# Designing a nanobody against a chalcone isomerase family protein

The target is a chalcone isomerase family protein from Comamonadaceae, or possibly one domain of it. Its site combines strands rich in hydrophobic side chains, neighboring loops and a helical stretch bearing both positive and negative charges.

Target sequence: MAGEGVLRFLGFEIYRARLWVQPGFDADNYTAQPLALELTYQRNFTAEAIAKRSIEEMRRVGSFTPQQATGWQQALQAALPDVKPGDRLLGLYQPGAGAVFKMGGRVVGEVPDAEFSRLFFGIWLSPQTSEPGLRQALIAMTRPAGQP

Starting nanobody: QVQLQESGGGLVQAGGSLRLSCAASGRAKDIFLAGWFRKAPGKEREFVAAILLDVGATYYADSVKGRFAFSRDNAKNTVYLQMNSLKPEDTAVYYCVAATFYISSIREPSEYDYWGQGTQVTVSS

Folding the sequences together gives this model.
């Protein structure tokens, strides 16, 4: 585990996030290595709402066309479940592959698009993330020695 | 996918009270955050109040704190804004708003995906 953090809204927990990586993971080049991101939700959200917000957040990470945005939003919505408190959603990233989603050890969906996948995981791992404190918590164990 | 319909506006004398209602339809159970904004002539849309529906936490603009209060119908698809000690400065069109996900700022109108048509509140001196 490379780190763990909590996303909050108005002081209330939305989800807890955990990042899993291989030894030698480089957070400054996260798209070059496999990773797994686990979100444990503390609130109810629909797949539709998660997908819409994800596309909005991906625009901080990189540029894409309106056609890509529409197609990716629809694909992500179809790939994700609705979530409730305690649900653990695992997202799997492999360089050059699409995104794969699991719950309870079972694949629940995928978006088979490598460009989407790079941008999607950039929501949490890009320096352009809207939540830089969460990013720092997720990569805390990958930072150079001598930073406590 | 969510429709919001306000009611309860009208004309009232300063010091009086009104209760605004906002009925949600469609996928109303997906609403995470509900709120009220108001627009007076010649002014920008102004945050009035918000409620985080799953926990019931409420937030108010400083200008209305202590005078305005949220309540909910047991049906969960209707919220109310009780407006007491009304002042002429409260005269505006009041809009019910909703979001189905967490947002960056409750005070920013562009963060809310769903808006009602508005209901006029006029406070005479």
């Amino acid at each position: 585990m490379a780190g763990e953090g909590v996303l909050r809204f108005l002081g209330f927990e939305i989800y807890r996030a955990r990042l899993w990586v291989q030894p030698g993971f480089d957070a400054d080049n996260y798209t070059a290595q496999p990773l797994a991101l686990e979100l444990t939700y503390q609130r109810n959200f629909t797949a539709e709402a998660i997908a819409k917000r994800s596309i909005e957040e991906m625009r901080r990470v990189g540029s894409f066309t309106p056609q890509q945005a529409t197609g990716w939003q629809q694909a992500l919505q179809a790939a994700l479940p609705d979530v409730k408190p305690g649900d653990r959603l695992l997202g799997l990233y492999q360089p050059g592959a699409g995104a794969v989603f699991k719950m309870g050890g079972r694949v629940v969906g995928e978006v088979p698009d490598a460009e989407f996948s790079r941008l999607f995981f950039g929501i949490w791992l890009s320096p352009q993330t809207s939540e830089p404190g969460l990013r720092q918590a997720l990569i805390a164990m990958t930072r150079p020695a001598g930073q406590p | 996918q969510v429709q919001l319909q306000e009611s309860g506006g009208g004309l009232v004398q300063a010091g009086g009270s009104l209760r605004l209602s906002c009925a949600a339809s469609g996928r109303a159970k997906d609403i995470f955050l509900a709120g009220w904004f108001r627009k007076a002539p010649g002014k920008e849309r102004e945050f009035v109040a918000a409620i985080l529906l799953d926990v019931g936490a409420t937030y108010y603009a400083d200008s209305v704190k202590g005078r305005f209060a949220f309540s909910r119908d047991n049906a969960k698809n209707t919220v109310y804004l009780q407006m007491n000690s009304l002042k002429p400065e409260d005269t505006a069109v009041y809009y019910c708003v909703a979001a189905t996900f967490y947002i960056s700022s409750i005070r920013e109108p562009s963060e809310y995906d769903y808006w009602g048509q508005g209901t006029q509140v006029t406070v005479s001196s």

All structures and outcomes here are computed predictions, not measurements. Residues are numbered sequentially along each chain, not by an antibody scheme. Each design is an edited copy of the parent, the best nanobody so far.

## 1. Leu52 to Tyr

What happens when Leu52 in CDR2 becomes Tyr?

The edit is predicted to impair binding, so the parent stays. Leu52 rests against target Phe9 and Phe12. A larger, more rigid ring may fit poorly there, but the new complex is too uncertain to show this.

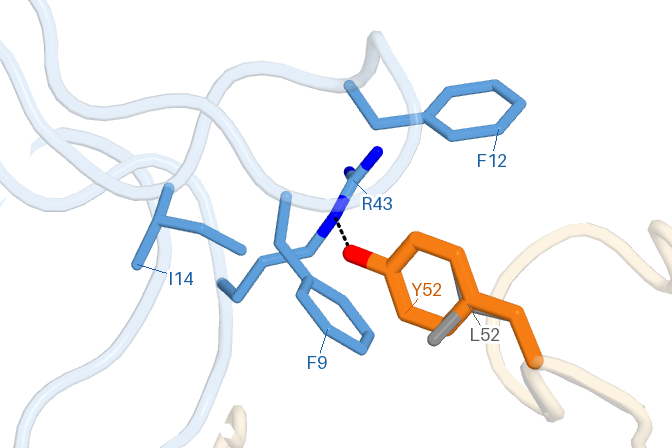
Leu52 to Tyr, with the old side chain gray, the new one orange, and target Phe9, Phe12, Ile14 and Arg43 blue. Here and below, any dashes link polar atoms that lie close in one sampled model; the description keeps to bonds found in a majority of the models.

## 2. Phe101 to Ile

How does editing Phe101 to Ile in CDR3 affect the design?

It is predicted to bind far more tightly and becomes the parent. Both side chains touch target Phe45, Ala49, Ile50 and Arg53, but the binder's Tyr102 now reaches Arg53 too. The compact Ile may let the loop settle better while keeping the same hydrophobic patch covered.

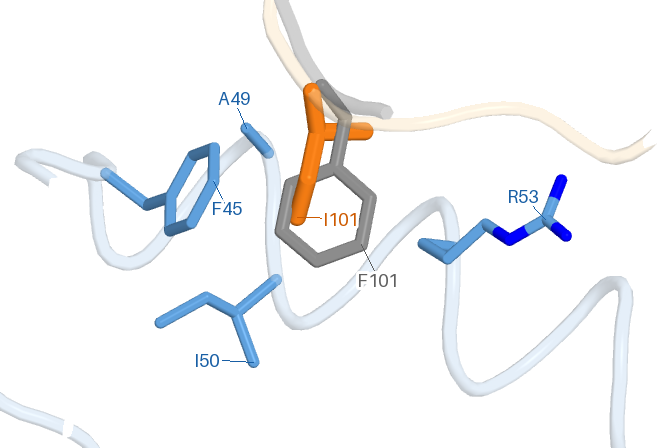
Phe101 to Ile beside target Phe45, Ala49, Ile50 and Arg53.

## 3. Asp54 to Ile and Val55 to Phe

What follows from two CDR2 edits, Asp54 to Ile and Val55 to Phe?

The pair is expected to hurt badly and is dropped. In the parent, Asp54 forms a salt bridge with target Arg43, and Val55 touches target Phe12. Ile cannot supply that charge, but with paired edits and no reliable structure, the cause remains open.

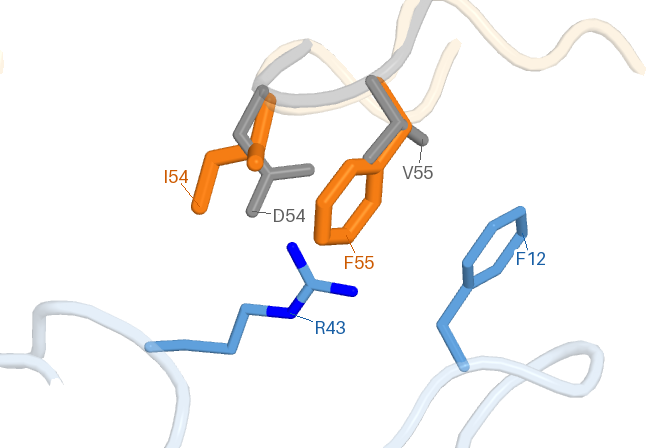
Asp54 to Ile and Val55 to Phe, overlaid on the parent's pose, with target Phe12 and Arg43.

## 4. Leu33 to Tyr

Does editing Leu33 to Tyr in CDR1 help or hurt?

It is predicted to be severely damaging, and Leu stays. Leu33 lies against target Phe9, where Tyr's bulk or polar hydroxyl may be hard to accommodate. The edited nanobody cannot be placed with confidence.

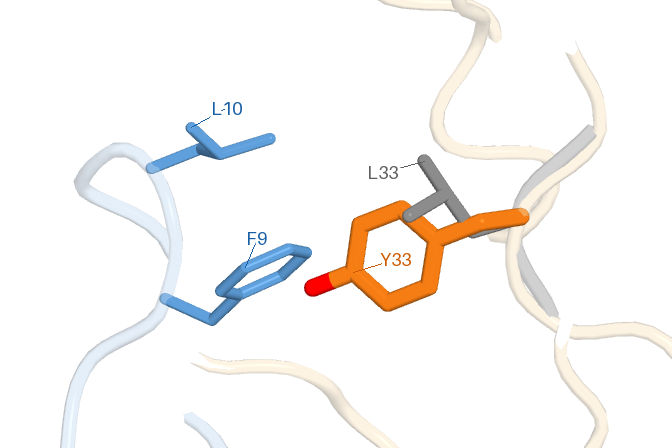
Leu33 to Tyr, overlaid on the parent's pose, with target Phe9 and Leu10.

## 5. Leu52 to Ile and Tyr102 to Glu

Where does a design with Leu52 to Ile in CDR2 and Tyr102 to Glu in CDR3 rank?

It ranks far lower and is set aside. Leu52 meets target Phe9 and Phe12, while Tyr102 nestles among target Leu7, Phe9, Ile14, Phe45 and Arg53. Burying a carboxylate in these mostly nonpolar surroundings is plausibly costly, though Ile52 may contribute and the new contacts are unresolved.

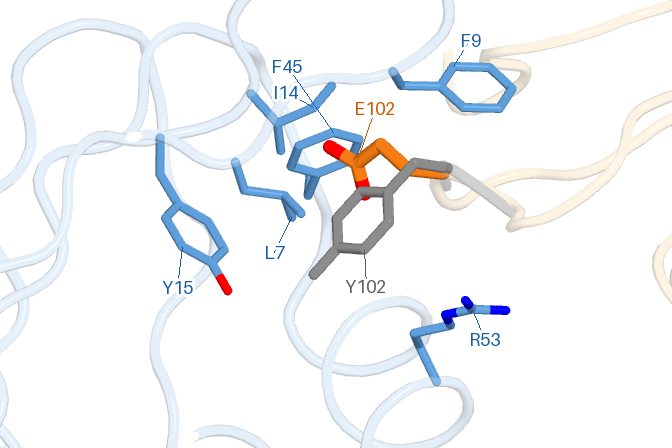
Tyr102 to Glu, overlaid on the parent's pose, with target Leu7, Phe9, Ile14, Phe45 and Arg53.

## 6. Leu52 to Ser and Ile101 to Val

What is the effect of combining Leu52 to Ser with Ile101 to Val?

The design is predicted to bind far more weakly, so neither edit is kept. Both shorten hydrophobic side chains, one facing target Phe9 and Phe12, the other target Phe45 and the helix. Lost packing at either could explain the result, but no dependable arrangement emerges.

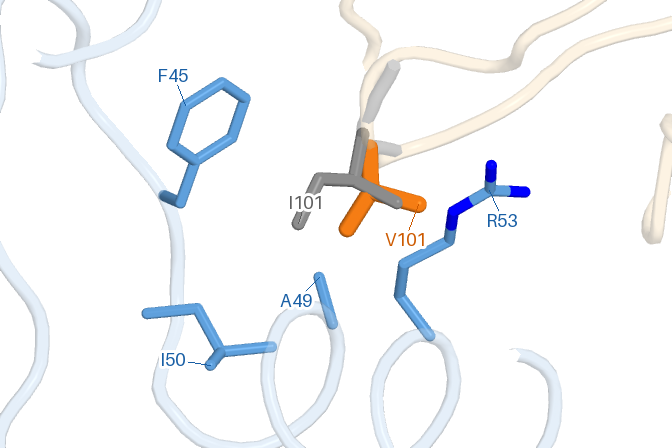
Ile101 to Val, overlaid on the parent's pose, with target Phe45, Ala49, Ile50 and Arg53.

## 7. Phe32 to Leu

How does Phe32 to Leu in CDR1 fare?

This edit is predicted to impair binding greatly and is discarded. The parent's ring contacts target Phe9 and Phe45. Leu is also hydrophobic but may lack the reach and flat face to engage both; where it sits is uncertain.

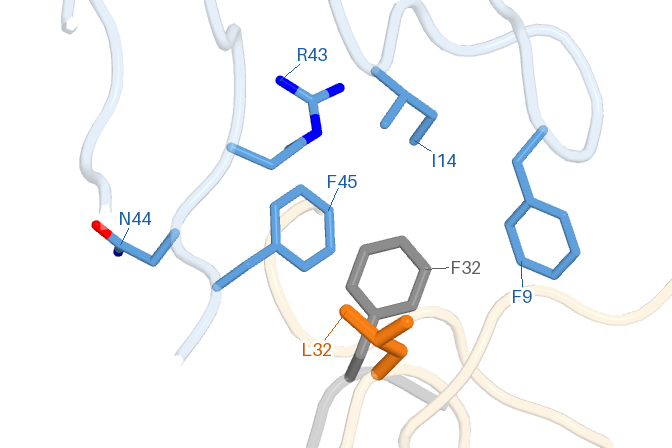
Phe32 to Leu near target Phe9, Ile14, Arg43 and Phe45.

## 8. Ile103 to Trp

What does Ile103 to Trp in CDR3 do?

A large loss of binding is predicted, leaving the parent in place. Ile103 leans on target Phe9. The much bigger indole may crowd this spot or distort the loop, although the modelled complex is too doubtful to tell.

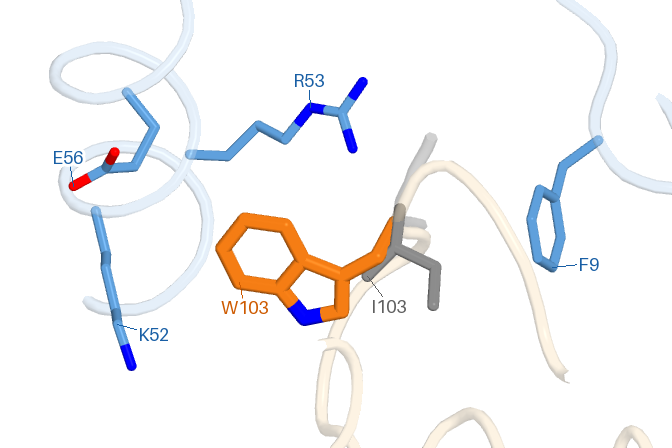
Ile103 to Trp with target Phe9, Lys52, Arg53 and Glu56.

## 9. Leu52 to Arg and Ile101 to Phe

How do Leu52 to Arg and Ile101 to Phe perform together?

They are predicted to be highly damaging and are not retained. Arg52 keeps touching target Phe12 and hydrogen bonds to the backbone of target Phe9, Phe12 and Glu13, but loses Leu's packing against Phe9. Phe101 has the same partners as Ile, while the binder's Tyr102 loses target Phe45 and Arg53. Undoing design 2 could explain much of the drop, so Arg's own effect is unclear.

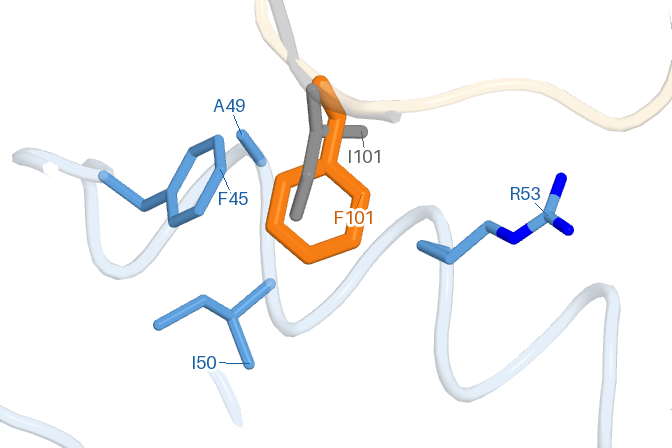
Ile101 to Phe beside target Phe45, Ala49, Ile50 and Arg53.

## 10. Val55 to Tyr and Ser104 to His

What comes of Val55 to Tyr in CDR2 with Ser104 to His in CDR3?

The pair is predicted to improve binding, making this the parent. Tyr55 keeps Val's contact with target Phe12 and adds Arg43. His104 hydrogen bonds to target Arg53, as Ser does, and also reaches Glu57 and Ser130.

Elsewhere, the binder's Tyr102 gains a backbone hydrogen bond with target Arg53, its Glu111 loses a salt bridge to that residue, and its Leu52 replaces Ile106 against target Leu10. The longer side chains may help by extending the interface, but neither can be credited alone.

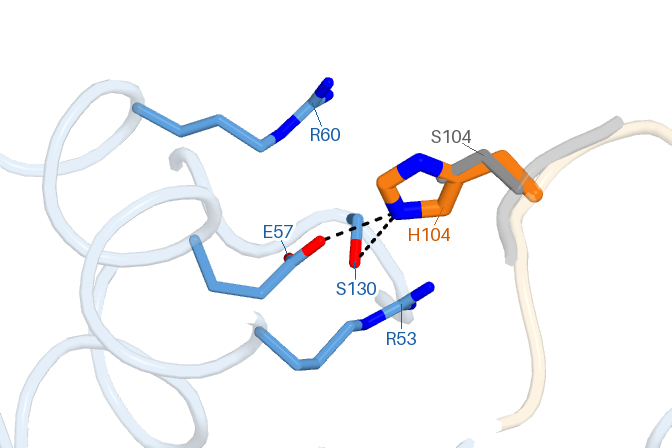
Ser104 to His with target Arg53, Glu57, Arg60 and Ser130.

## 11. Tyr102 to Phe

Does Tyr102 to Phe in CDR3 change the ranking?

The design ranks lower, so Tyr remains. Phe preserves the packing against target Leu7, Phe9, Ile14, Phe45 and Arg53, but the backbone hydrogen bond with Arg53 disappears. This suggests that the hydroxyl helps anchor the residue, directly or by positioning it.

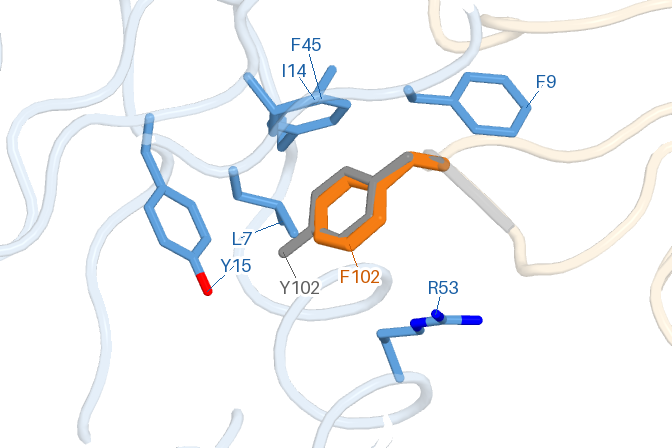
Tyr102 to Phe among target Leu7, Phe9, Ile14, Phe45 and Arg53.

## 12. Ala57 to Leu

What is expected of Ala57 to Leu in CDR2?

It is expected to hurt considerably and is left behind. Either residue touches target Phe12, and the binder's Glu111 even regains its salt bridge with target Arg53. The contacts do not explain the loss, though limited room is one possibility.

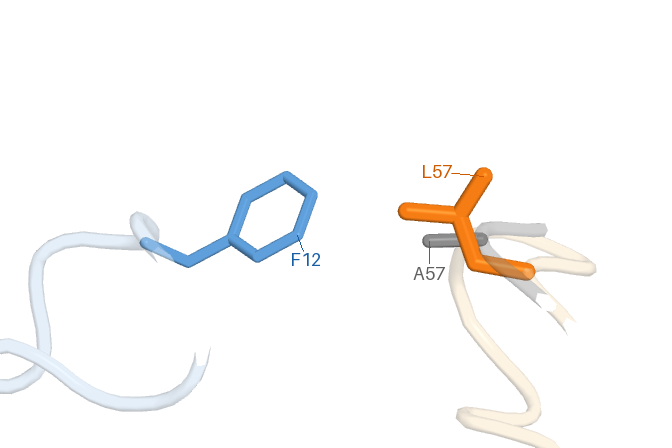
Ala57 to Leu beside target Phe12.

## 13. Asp113 to Trp

How does the design respond to Asp113 to Trp in CDR3?

The edit is predicted to be advantageous and carries forward. Asp113 forms a salt bridge with target Lys52 but sits near the like-charged Glu56. Trp spreads across target Ala49, Lys52, Arg53 and Glu56 and hydrogen bonds to Glu56, while the binder's Glu111 pairs with Arg53 again. Broader packing and relief of repulsion probably outweigh the lost bridge.

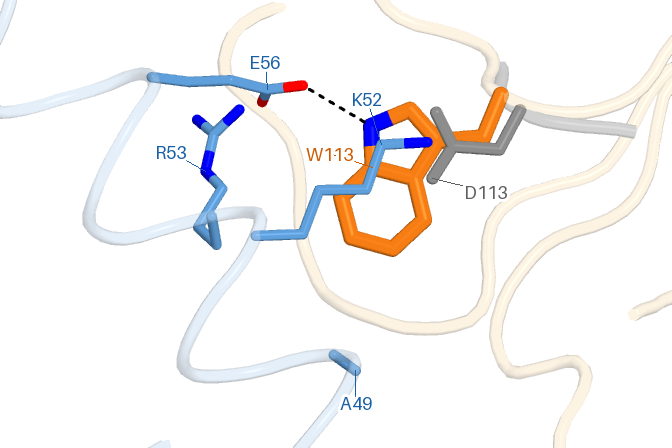
Asp113 to Trp with target Ala49, Lys52, Arg53 and Glu56.

## 14. Tyr55 to Pro

What results from Tyr55 to Pro in CDR2?

The design is predicted to bind more tightly and takes over as parent. Pro keeps the contact with target Phe12 but gives up Tyr's packing and hydrogen bond with Arg43. The binder's Asp54 gains a backbone hydrogen bond with target Arg43, its Phe32 reaches target Ile14, and its framework Gln1 hydrogen bonds to target Glu48. Proline's restricted backbone may hold CDR2 in a suitable shape.

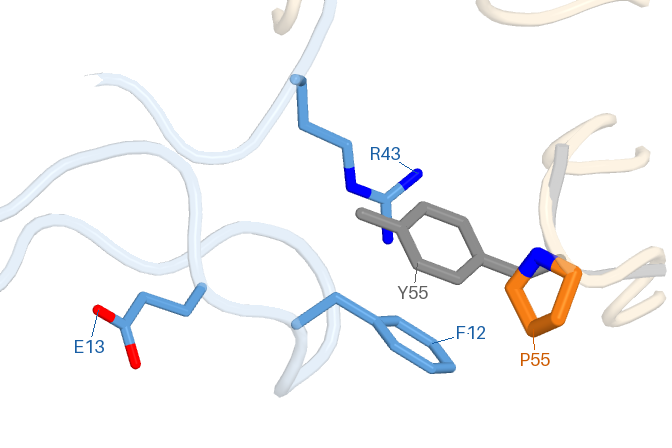
Tyr55 to Pro near target Phe12, Glu13 and Arg43.

## 15. Ile103 to Val and His104 to Gly

Where do two CDR3 edits, Ile103 to Val and His104 to Gly, leave the design?

They are predicted to be tolerated, ranking about level with the parent, which stays. Val103 still meets target Phe9. Gly104 loses His's hydrogen bond to target Glu57 and only grazes Arg53. The binder's Gln1 also loses its bond to target Glu48, and its Glu111 nears the like-charged target Glu56. These polar contacts may matter little, or the edits may offset each other.

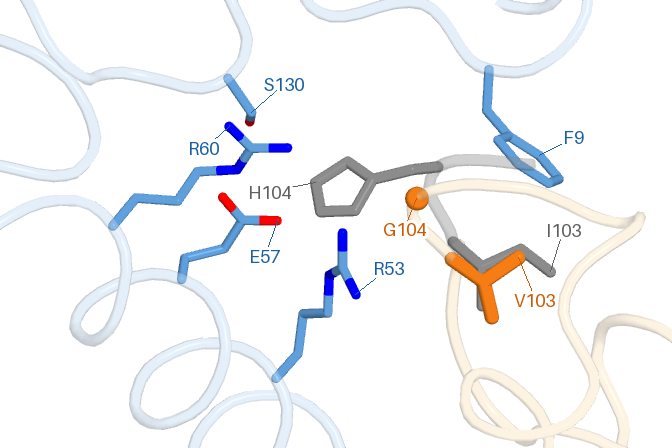
Ile103 to Val and His104 to Gly with target Phe9, Arg53, Glu57 and Ser130.

## What this target wants from a binder

Design 14 is the best overall and ranks far above the start. It carries Val55 to Pro, Phe101 to Ile, Ser104 to His and Asp113 to Trp.

Final nanobody: QVQLQESGGGLVQAGGSLRLSCAASGRAKDIFLAGWFRKAPGKEREFVAAILLDPGATYYADSVKGRFAFSRDNAKNTVYLQMNSLKPEDTAVYYCVAATIYIHSIREPSEYWYWGQGTQVTVSS

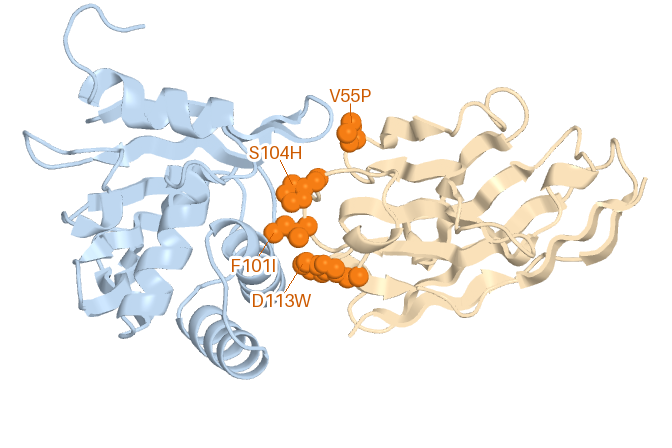
The final complex, with the target pale blue, the binder pale orange and side chains that differ from the start as orange spheres.

The predictions favor closely fitted hydrophobic side chains around target Phe9, Phe12 and Phe45. On the binder, that means aromatic Phe32 and Tyr102, the latter with its hydroxyl, aliphatic Leu33, Leu52 and Ile101, a small Ala57, and Ile or possibly Val at 103. Around this core, they favor Pro55 beside an Asp54 that pairs with target Arg43, and a broad Trp113 across the target helix. Position 104 appears more forgiving.

They disfavor extra bulk at binder positions 33, 52, 57, 101 and 103, and Leu in place of the ring at 32. Paired edits also suggest, less firmly, avoiding a negative charge at 102, shorter side chains at 52 and 101, and large hydrophobic residues at 54 and 55 together.